A phenylalanine flanked by two prolines stands out in a loop near the N terminus of the target, a bacterial rifampin ADP-ribosyltransferase domain-containing protein. This loop and several largely nonpolar strands formed the site for a 64-residue minibinder. All complexes described here were modelled, and their binding outcomes are predictions, not measurements.

Target sequence: MSEADPFPQVYLHGTRAELKAGDLITVDYTSNFDDRALSWVYFSAAMHAAKWGSALARGEGAERIYAVVPTGPIEDDPNVTDKKFPGNPTRSYRSRDPLLVVGELTSWEPFSPEEVQRMKDGLAELKRQGKDVIID

Starting binder: MTNKEYVEKKISEYVDDPSEEKLKKKALKFVRSIFSFGLKGNTKESAEAILNLVKREIEEERER

Predicted complex (target, then binder):
């Protein structure tokens, strides 16, 4: 029998903030580091998606990825769900409730500067076309 | 001992009633999922924060 597991899953949150185990990532905290809407905290099950979070985060700090546990209900992130690909292919989520930091990942490879620039160029193109709608 | 082993030991002590064997297995699975990541600064403070989180989840399950 596949029971519903009452324990939360561990997810990833990419940022530039310096955090430690036991800290909470709240909606108010994310307004300082994330250009997305201020009503939610965002996280992912996929390392690839978390790396975009750290690469695109505002601020001058080093890119960091934290293992996090949500403290309340979660939902799929509608801003990265592609209607041409049903489901949640990037394994990306959001919550109105804080994320609990359980630790910072020790080793991972950030995107190259060329990859980051391609993403930024693509986002700028969507904005120029008026296709950068944010669902909050 | 490693911080993972420490937390696992403490959780096994925290849920030691035979009637709660399923709860203990779920809690230990959660601990293992947390420690499946290589975590920076693997300190006693971080282990205690993780332990407190798991205990809170156990108490919530006990209330269900």
């Amino acid at each position: 029998m596949s029971e519903a597991d009452p324990f939360p899953q561990v997810y990833l949150h990419g940022t530039r903030a310096e955090l430690k185990a036991g800290d909470l990532i709240t909606v108010d905290y994310t307004s300082n580091f994330d250009d997305r809407a201020l009503s939610w905290v965002y996280f992912s099950a996929a390392m690839h998606a978390a790396k975009w979070g750290s690469a695109l985060a505002r601020g001058e700090g080093a890119e960091r990825i934290y293992a996090v546990v949500p403290t309340g209900p979660i939902e799929d992130d509608p801003n990265v769900t592609d209607k041409k690909f049903p489901g949640n292919p990037t394994r990306s989520y959001r919550s109105r409730d804080p994320l609990l930091v359980v630790g910072e990942l020790t080793s991972w490879e950030p995107f190259s500067p060329e990859e980051v620039q391609r993403m930024k160029d693509g986002l700028a193109e969507l904005k120029r076309q008026g296709k950068d709608v944010i669902i909050d | 001992m490693t911080n993972k082993e420490y937390v696992e030991k403490k959780i096994s002590e925290y849920v030691d009633d035979p009637s709660e064997e399923k709860l203990k297995k779920k809690a230990l699975k959660f601990v293992r999922s947390i420690f499946s990541f290589g975590l920076k600064g693997n300190t006693k403070e971080s282990a205690e924060a993780i332990l407190n989180l798991v205990k809170r989840e156990i108490e919530e399950e006990r209330e269900r």

Initially, binder helices 2 and 3 surrounded that phenylalanine, target F7, with L23, K26, A27, F30, E57 and I58. Binder I34, F37 and L53 rested on the strands, while G38 and K40 formed backbone hydrogen bonds with target T106 and E104, respectively. Each candidate was made by mutating the best binder so far, called the template.

## Candidate 1

Predicted binding to the target under F37→L, E57→R and E61→D was preserved. Binder F37 had covered target V10, L12, A67 and L105, whereas leucine only grazed V10 and A67. Binder R57 added hydrogen bonds to the backbone of target P6 and P70, and D61 stayed against P6. Gains and losses may have cancelled, and the template was unchanged.

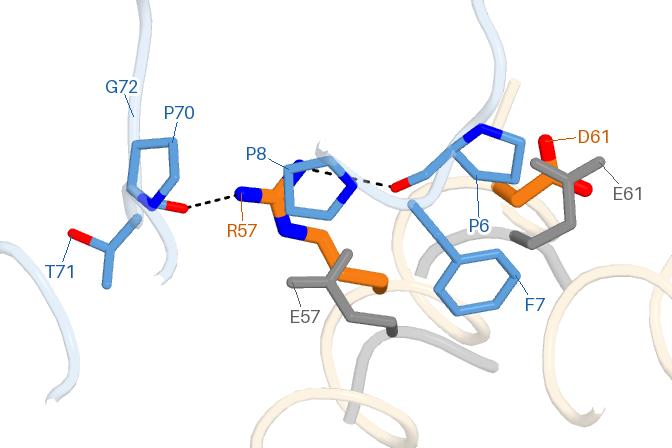
Binder E57→R and E61→D near target P6, F7, P8 and P70, with old side chains gray, new ones orange and target residues blue. Dashes in these pictures mark polar contacts in a single prediction; the text counts only contacts that most of the models share.

## Candidate 2

Adding G41→D to the binder was expected to make binding tighter. Neither residue touched the target steadily, although binder I50 gained target V102 and binder F30 lost target V69. These contacts offered no clear explanation; perhaps replacing a flexible glycine steadied the loop. This candidate became the template.

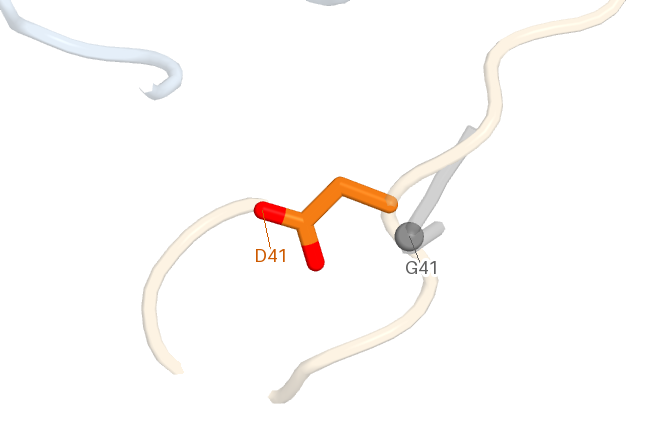
Binder G41→D, with no target residue close enough to be drawn.

## Candidate 3

With F37→I, the binder was predicted to bind far less readily. The aromatic ring had spanned target V10, L12, A67 and L105, and without it no reliable binding arrangement emerged. The shorter, branched isoleucine probably could not fill that space in this template, which kept F37.

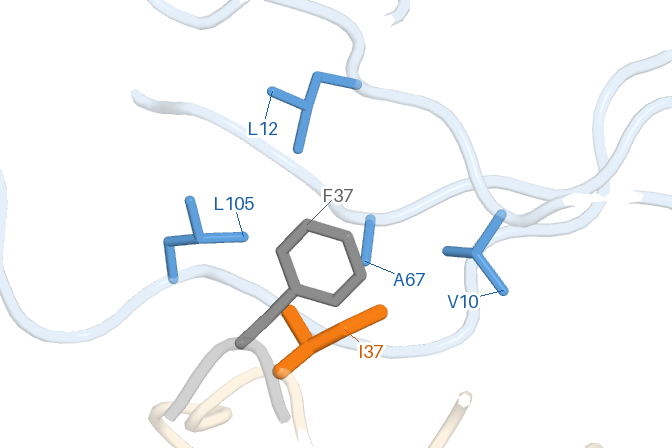
Binder F37→I beside target V10, L12, A67 and L105.

## Candidate 4

Modelled binding under I34→V, G38→L and K40→S was about the same. Binder residue 34 shifted from target V102 to V10, and L38 exchanged hydrogen bonds with target T106 for packing against A67 and G103. Serine lost the lysine's salt bridge and backbone bond to target E104, whose backbone now bonded to binder N42. None of these mutations was kept.

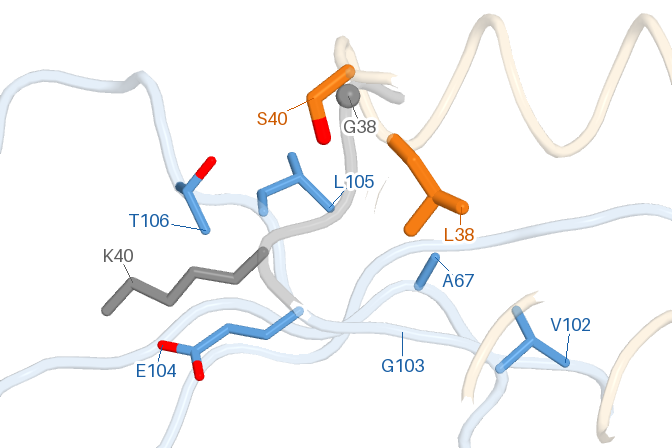
Binder G38→L and K40→S near target A67, G103, E104 and T106.

## Candidate 5

Adding F30→L, F37→V and G38→L was predicted to make binding much weaker. The binder could no longer be placed with confidence. Removing the rings that had covered target F7 and P8 and the patch around V10 plausibly cost too much packing, but no single mutation could be blamed. The template stood.

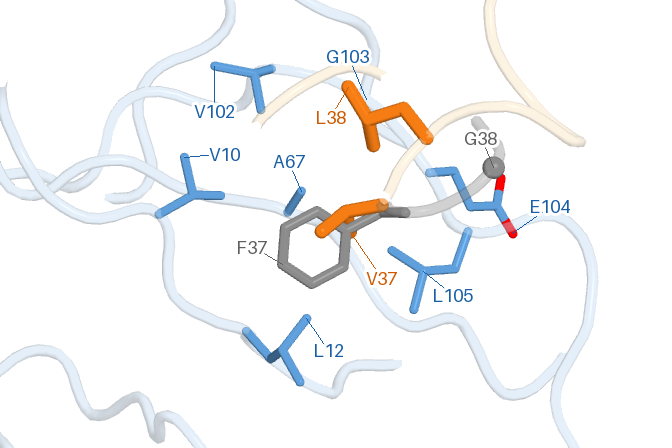
Binder F37→V and G38→L, laid onto the template's pose, near target V10, L12, A67 and G103.

## Candidate 6

Carrying I34→V, the binder was expected to bind far less readily. Valine retained target V102 and also reached V10, so the contacts did not explain the decline. The same mutation had been tolerated in candidate 4, suggesting that its cost depended on its neighbors. I34 was retained.

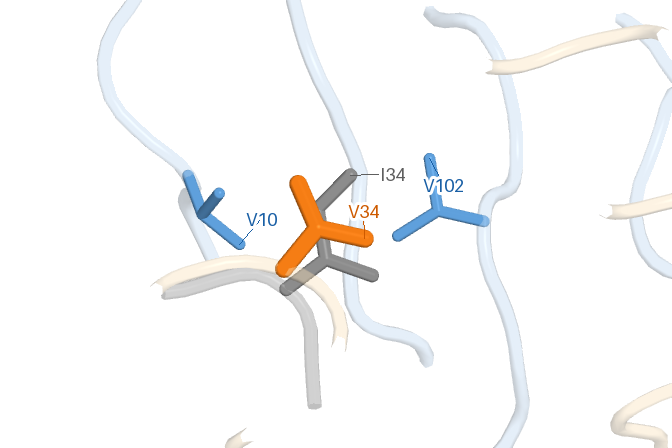
Binder I34→V beside target V10 and V102.

## Candidate 7

Computed binding under K40→Y, I58→H and E61→D was severely impaired, and the complex became uncertain. Tyrosine could not reproduce the salt bridge to target E104, and histidine put a polar ring where isoleucine had met target F7. Binder E61 had lacked a steady contact in this template. The effects were inseparable, and all were discarded.

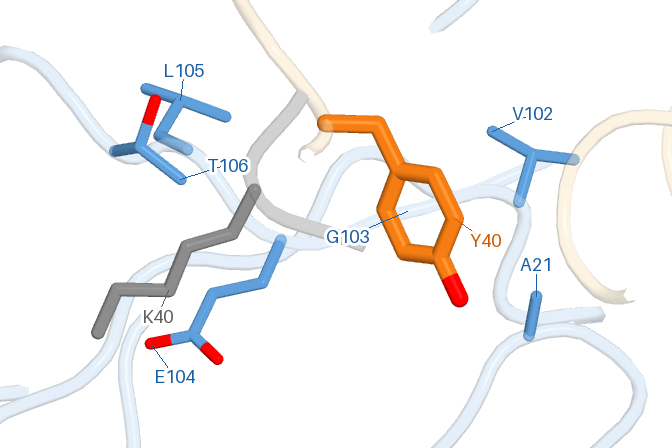
Binder K40→Y near target G103, E104 and T106.

## Candidate 8

Adding F37→I, G38→L and I50→V was predicted to tighten binding. Binder I37 kept target V10 and L105 but gave up L12 and A67, while V50 stayed on target V102. Binder L38 packed against target G103 in place of glycine's hydrogen bonds to T106. In the binder loop, D41 settled against target E104 and L105 as K40 withdrew from E104.

Since F37→I alone had been damaging, its companions apparently changed what fitted there, perhaps because leucine supplied the missing bulk. All three mutations entered the template.

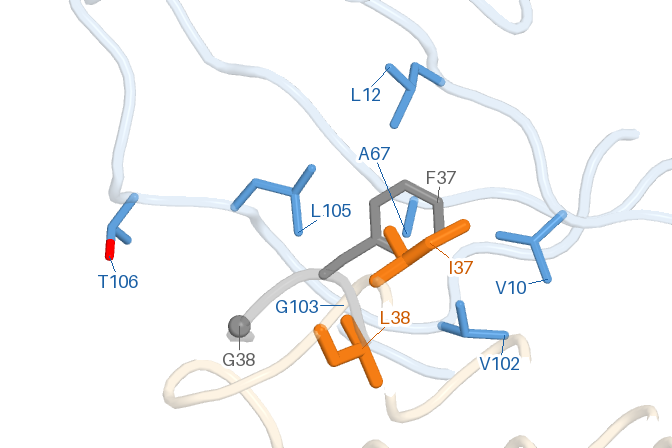
Binder F37→I and G38→L near target V10, G103, L105 and T106.

## Candidate 9

With L53→M, the modelled binder engaged the target far less readily. Leucine had nestled against target V69 and L100, whereas the methionine variant had no dependable placement. Both residues are nonpolar, so leucine's branched shape probably mattered. L53 stayed.

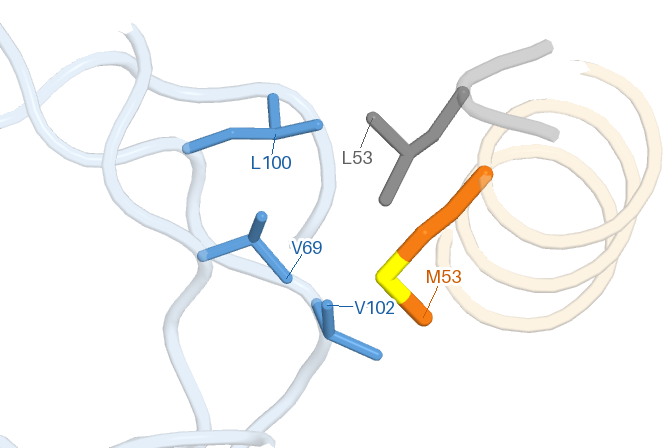
Binder L53→M beside target V69, L100 and V102.

## Candidate 10

Predicted binding under S33→E was greatly impaired. Serine had only brushed target V10; glutamate packed against target L105 and T106 and hydrogen-bonded to T106 and S107. However, the binder sat differently, suggesting that these bonds came at the expense of a better overall fit. The template kept S33.

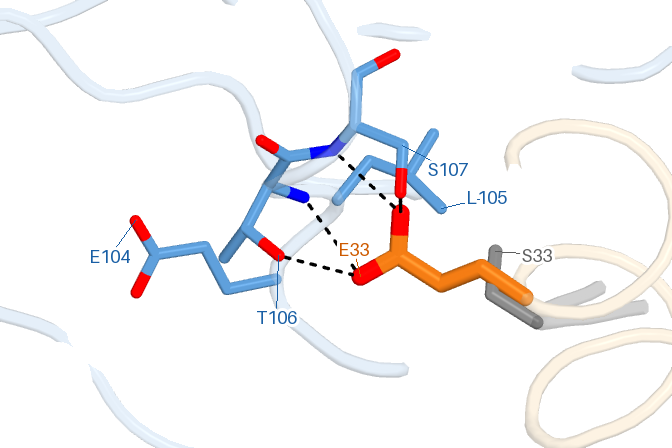
Binder S33→E near target L105, T106 and S107, with the old binder laid onto the new pose.

## Candidate 11

Introducing D41→E was expected to make binding much weaker. Aspartate had packed against target E104, L105 and T106, hydrogen-bonding to both the backbone and side chain of T106. Glutamate kept only the T106 packing and side-chain bond. With charge unchanged, its extra length was the likely problem, and D41 remained.

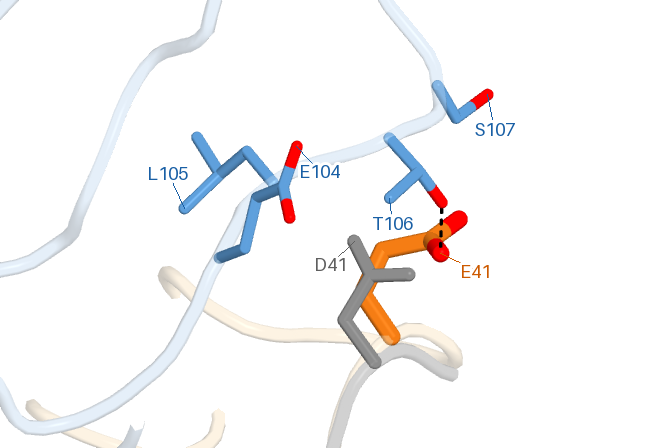
Binder D41→E beside target E104, L105, T106 and S107.

## Candidate 12

Bearing V54→L, the binder was predicted to bind far less readily. Valine had lain against target F7, and leucine yielded no convincing complex. The larger side chain may have crowded the pocket around the ring. The mutation was dropped.

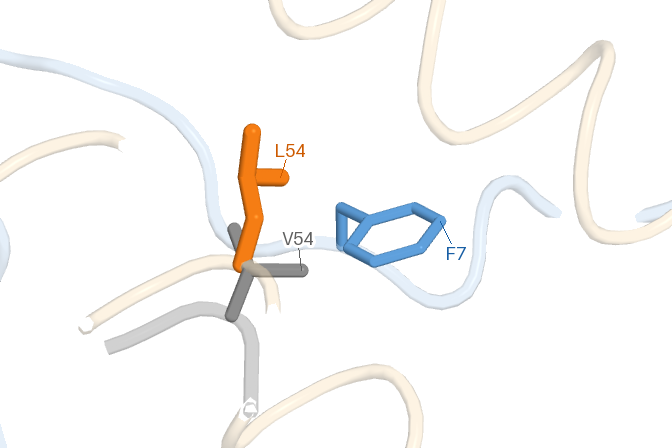
Binder V54→L beside target F7.

## Candidate 13

Modelled binding under K26→E, A27→E and F30→H was sharply impaired, leaving the binder's position unresolved. Each original residue had touched target F7. The replacements made its surroundings more polar and put negative charge near target D5, either of which could have hurt. The template was unchanged.

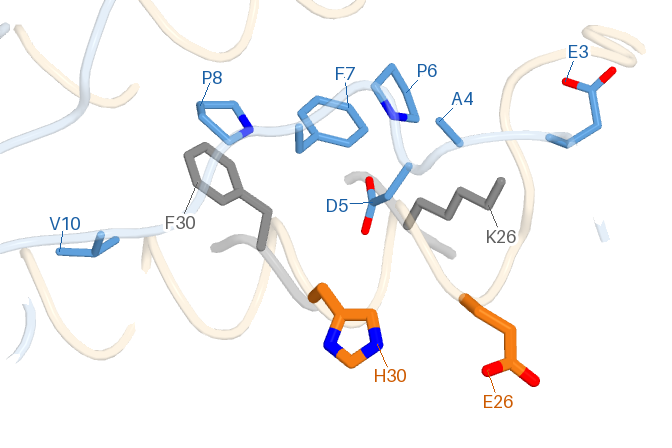
Binder F30→H and K26→E, laid onto the template's pose, near target D5, F7 and P8.

## Candidate 14

Adding I37→R was predicted to weaken binding greatly. Isoleucine had packed against target V10 and L105, whereas arginine found no lasting partner. That nonpolar patch presumably offered nothing to compensate for burying a charge. I37 was retained.

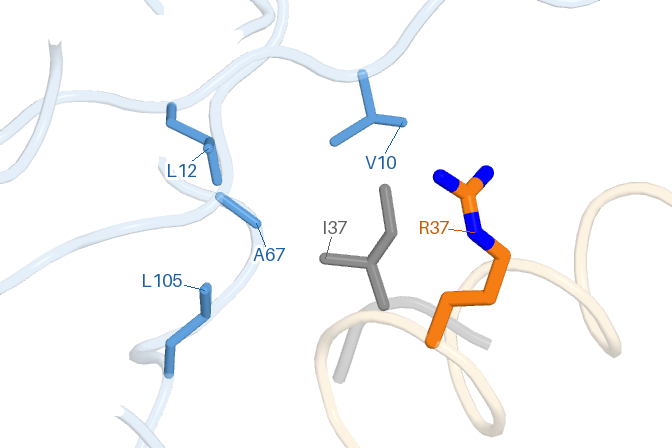
Binder I37→R near target V10, L12, A67 and L105.

## Candidate 15

With V50→E, the binder was expected to bind far less readily. Both isoleucine and valine here had rested on target V102, but glutamate left the complex poorly defined. A carboxylate probably could not shed its water favorably against that hydrocarbon surface. V50 stayed.

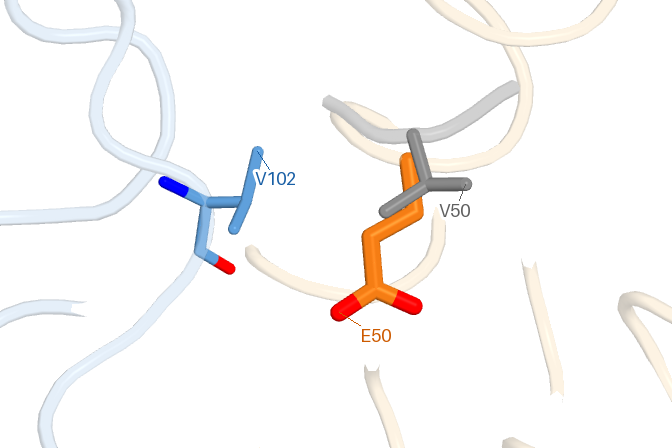
Binder V50→E beside target V102.

## Candidate 16

Computed binding under D41→S was severely impaired. Aspartate's contacts with target E104, L105 and T106 gave way to an uncertain placement. Together with the glutamate result, this suggested that the loop needed both the carboxylate and aspartate's particular reach. The template kept D41.

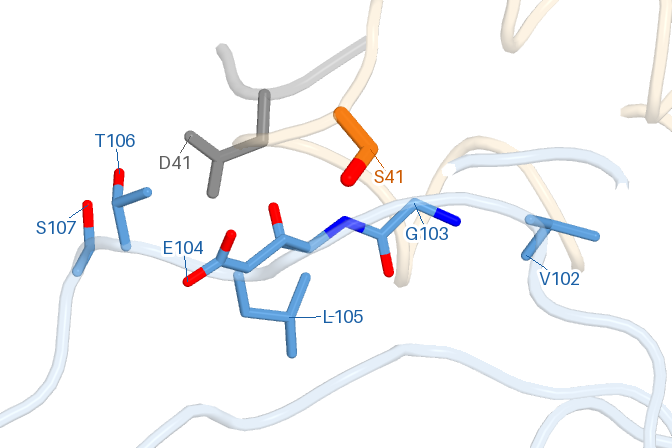
Binder D41→S, laid onto the template's pose, near target E104, L105 and T106.

## Candidate 17

Adding A49→E was expected to make binding weaker. Glutamate kept alanine's contact with target A21 and extended to G22, but binder I34 lost target V102. The added peripheral contact may not have repaid the loss of central packing, and the candidate was set aside.

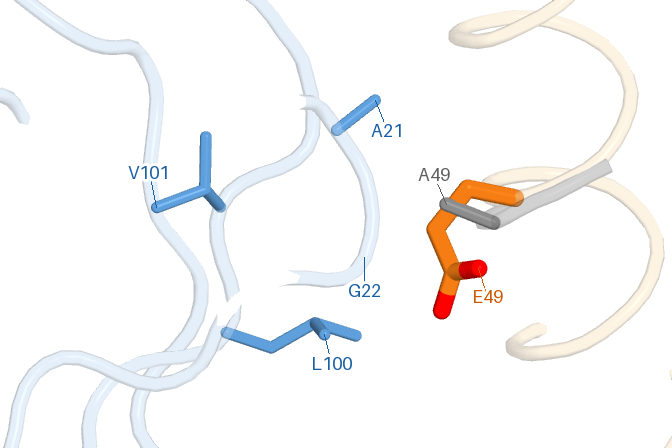
Binder A49→E near target A21, G22, L100 and V101.

## Candidate 18

Carrying L38→I, the binder was predicted to bind far less readily. Residue 38 traded packing against target G103 for a backbone hydrogen bond to T106. Meanwhile, binder I34 lost target V102, and binder D41 lost target E104 and L105. Branching closer to the backbone may have displaced these neighbors. L38 remained.

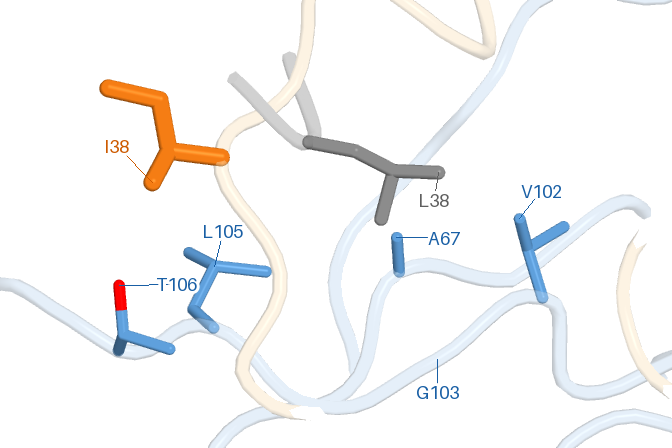
Binder L38→I near target V102, G103, L105 and T106.

## Candidate 19

Predicted binding under K40→S was improved. Lysine no longer held target E104 in this template, and serine likewise made no steady contact. Binder F30 gained packing against target Q9, but the contacts did not establish why the mutation helped. S40 was carried forward.

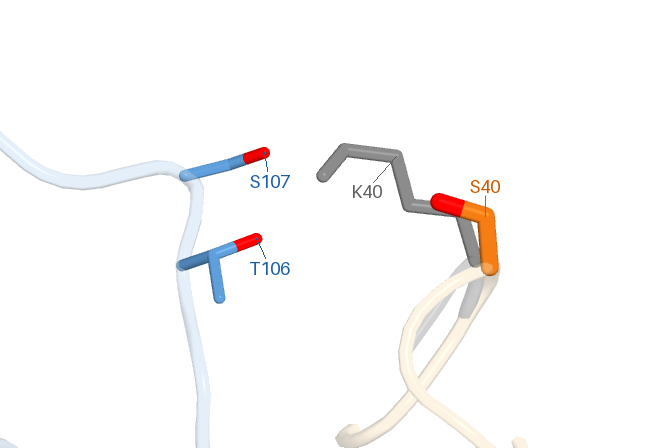
Binder K40→S near target T106 and S107.

## The resulting design

Candidate 19 was the best overall, with far better predicted binding than the starting binder and a confidently modelled interface. It combined F37→I, G38→L, K40→S, G41→D and I50→V.

Final binder: MTNKEYVEKKISEYVDDPSEEKLKKKALKFVRSIFSILLSDNTKESAEAVLNLVKREIEEERER

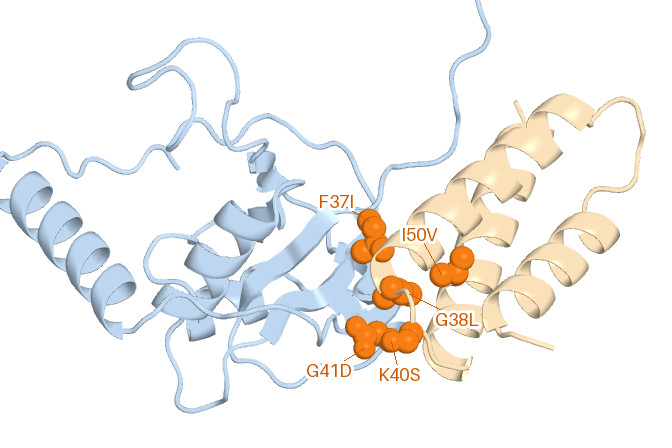
The whole final complex, with the target pale blue, the binder pale orange and side chains that differ from the start as orange spheres.

The predictions favored a close, largely nonpolar enclosure for target F7, built from binder L23, K26, A27, F30, V54, E57 and I58. Along the target's strands, they favored branched hydrophobic residues of particular shapes: binder I34 on target V10 and V102, I37 on V10 and L105, L38 on V102 and G103, V50 on V102, and L53 on V69 and L100. Isoleucine at binder position 37 was favored only in company with L38 and V50. In the binder loop, the preferred residues were aspartate at 41, hydrogen-bonded to target T106, and serine at 40, where lysine had already lost its salt bridge.

The predictions argued against arginine at binder position 37, glutamate at 33, 49 or 50, and a more polar lining around target F7. They also disfavored conservative changes made singly at binder positions 34, 38, 41, 53 and 54, where side-chain length and branching appeared to matter along with chemical class.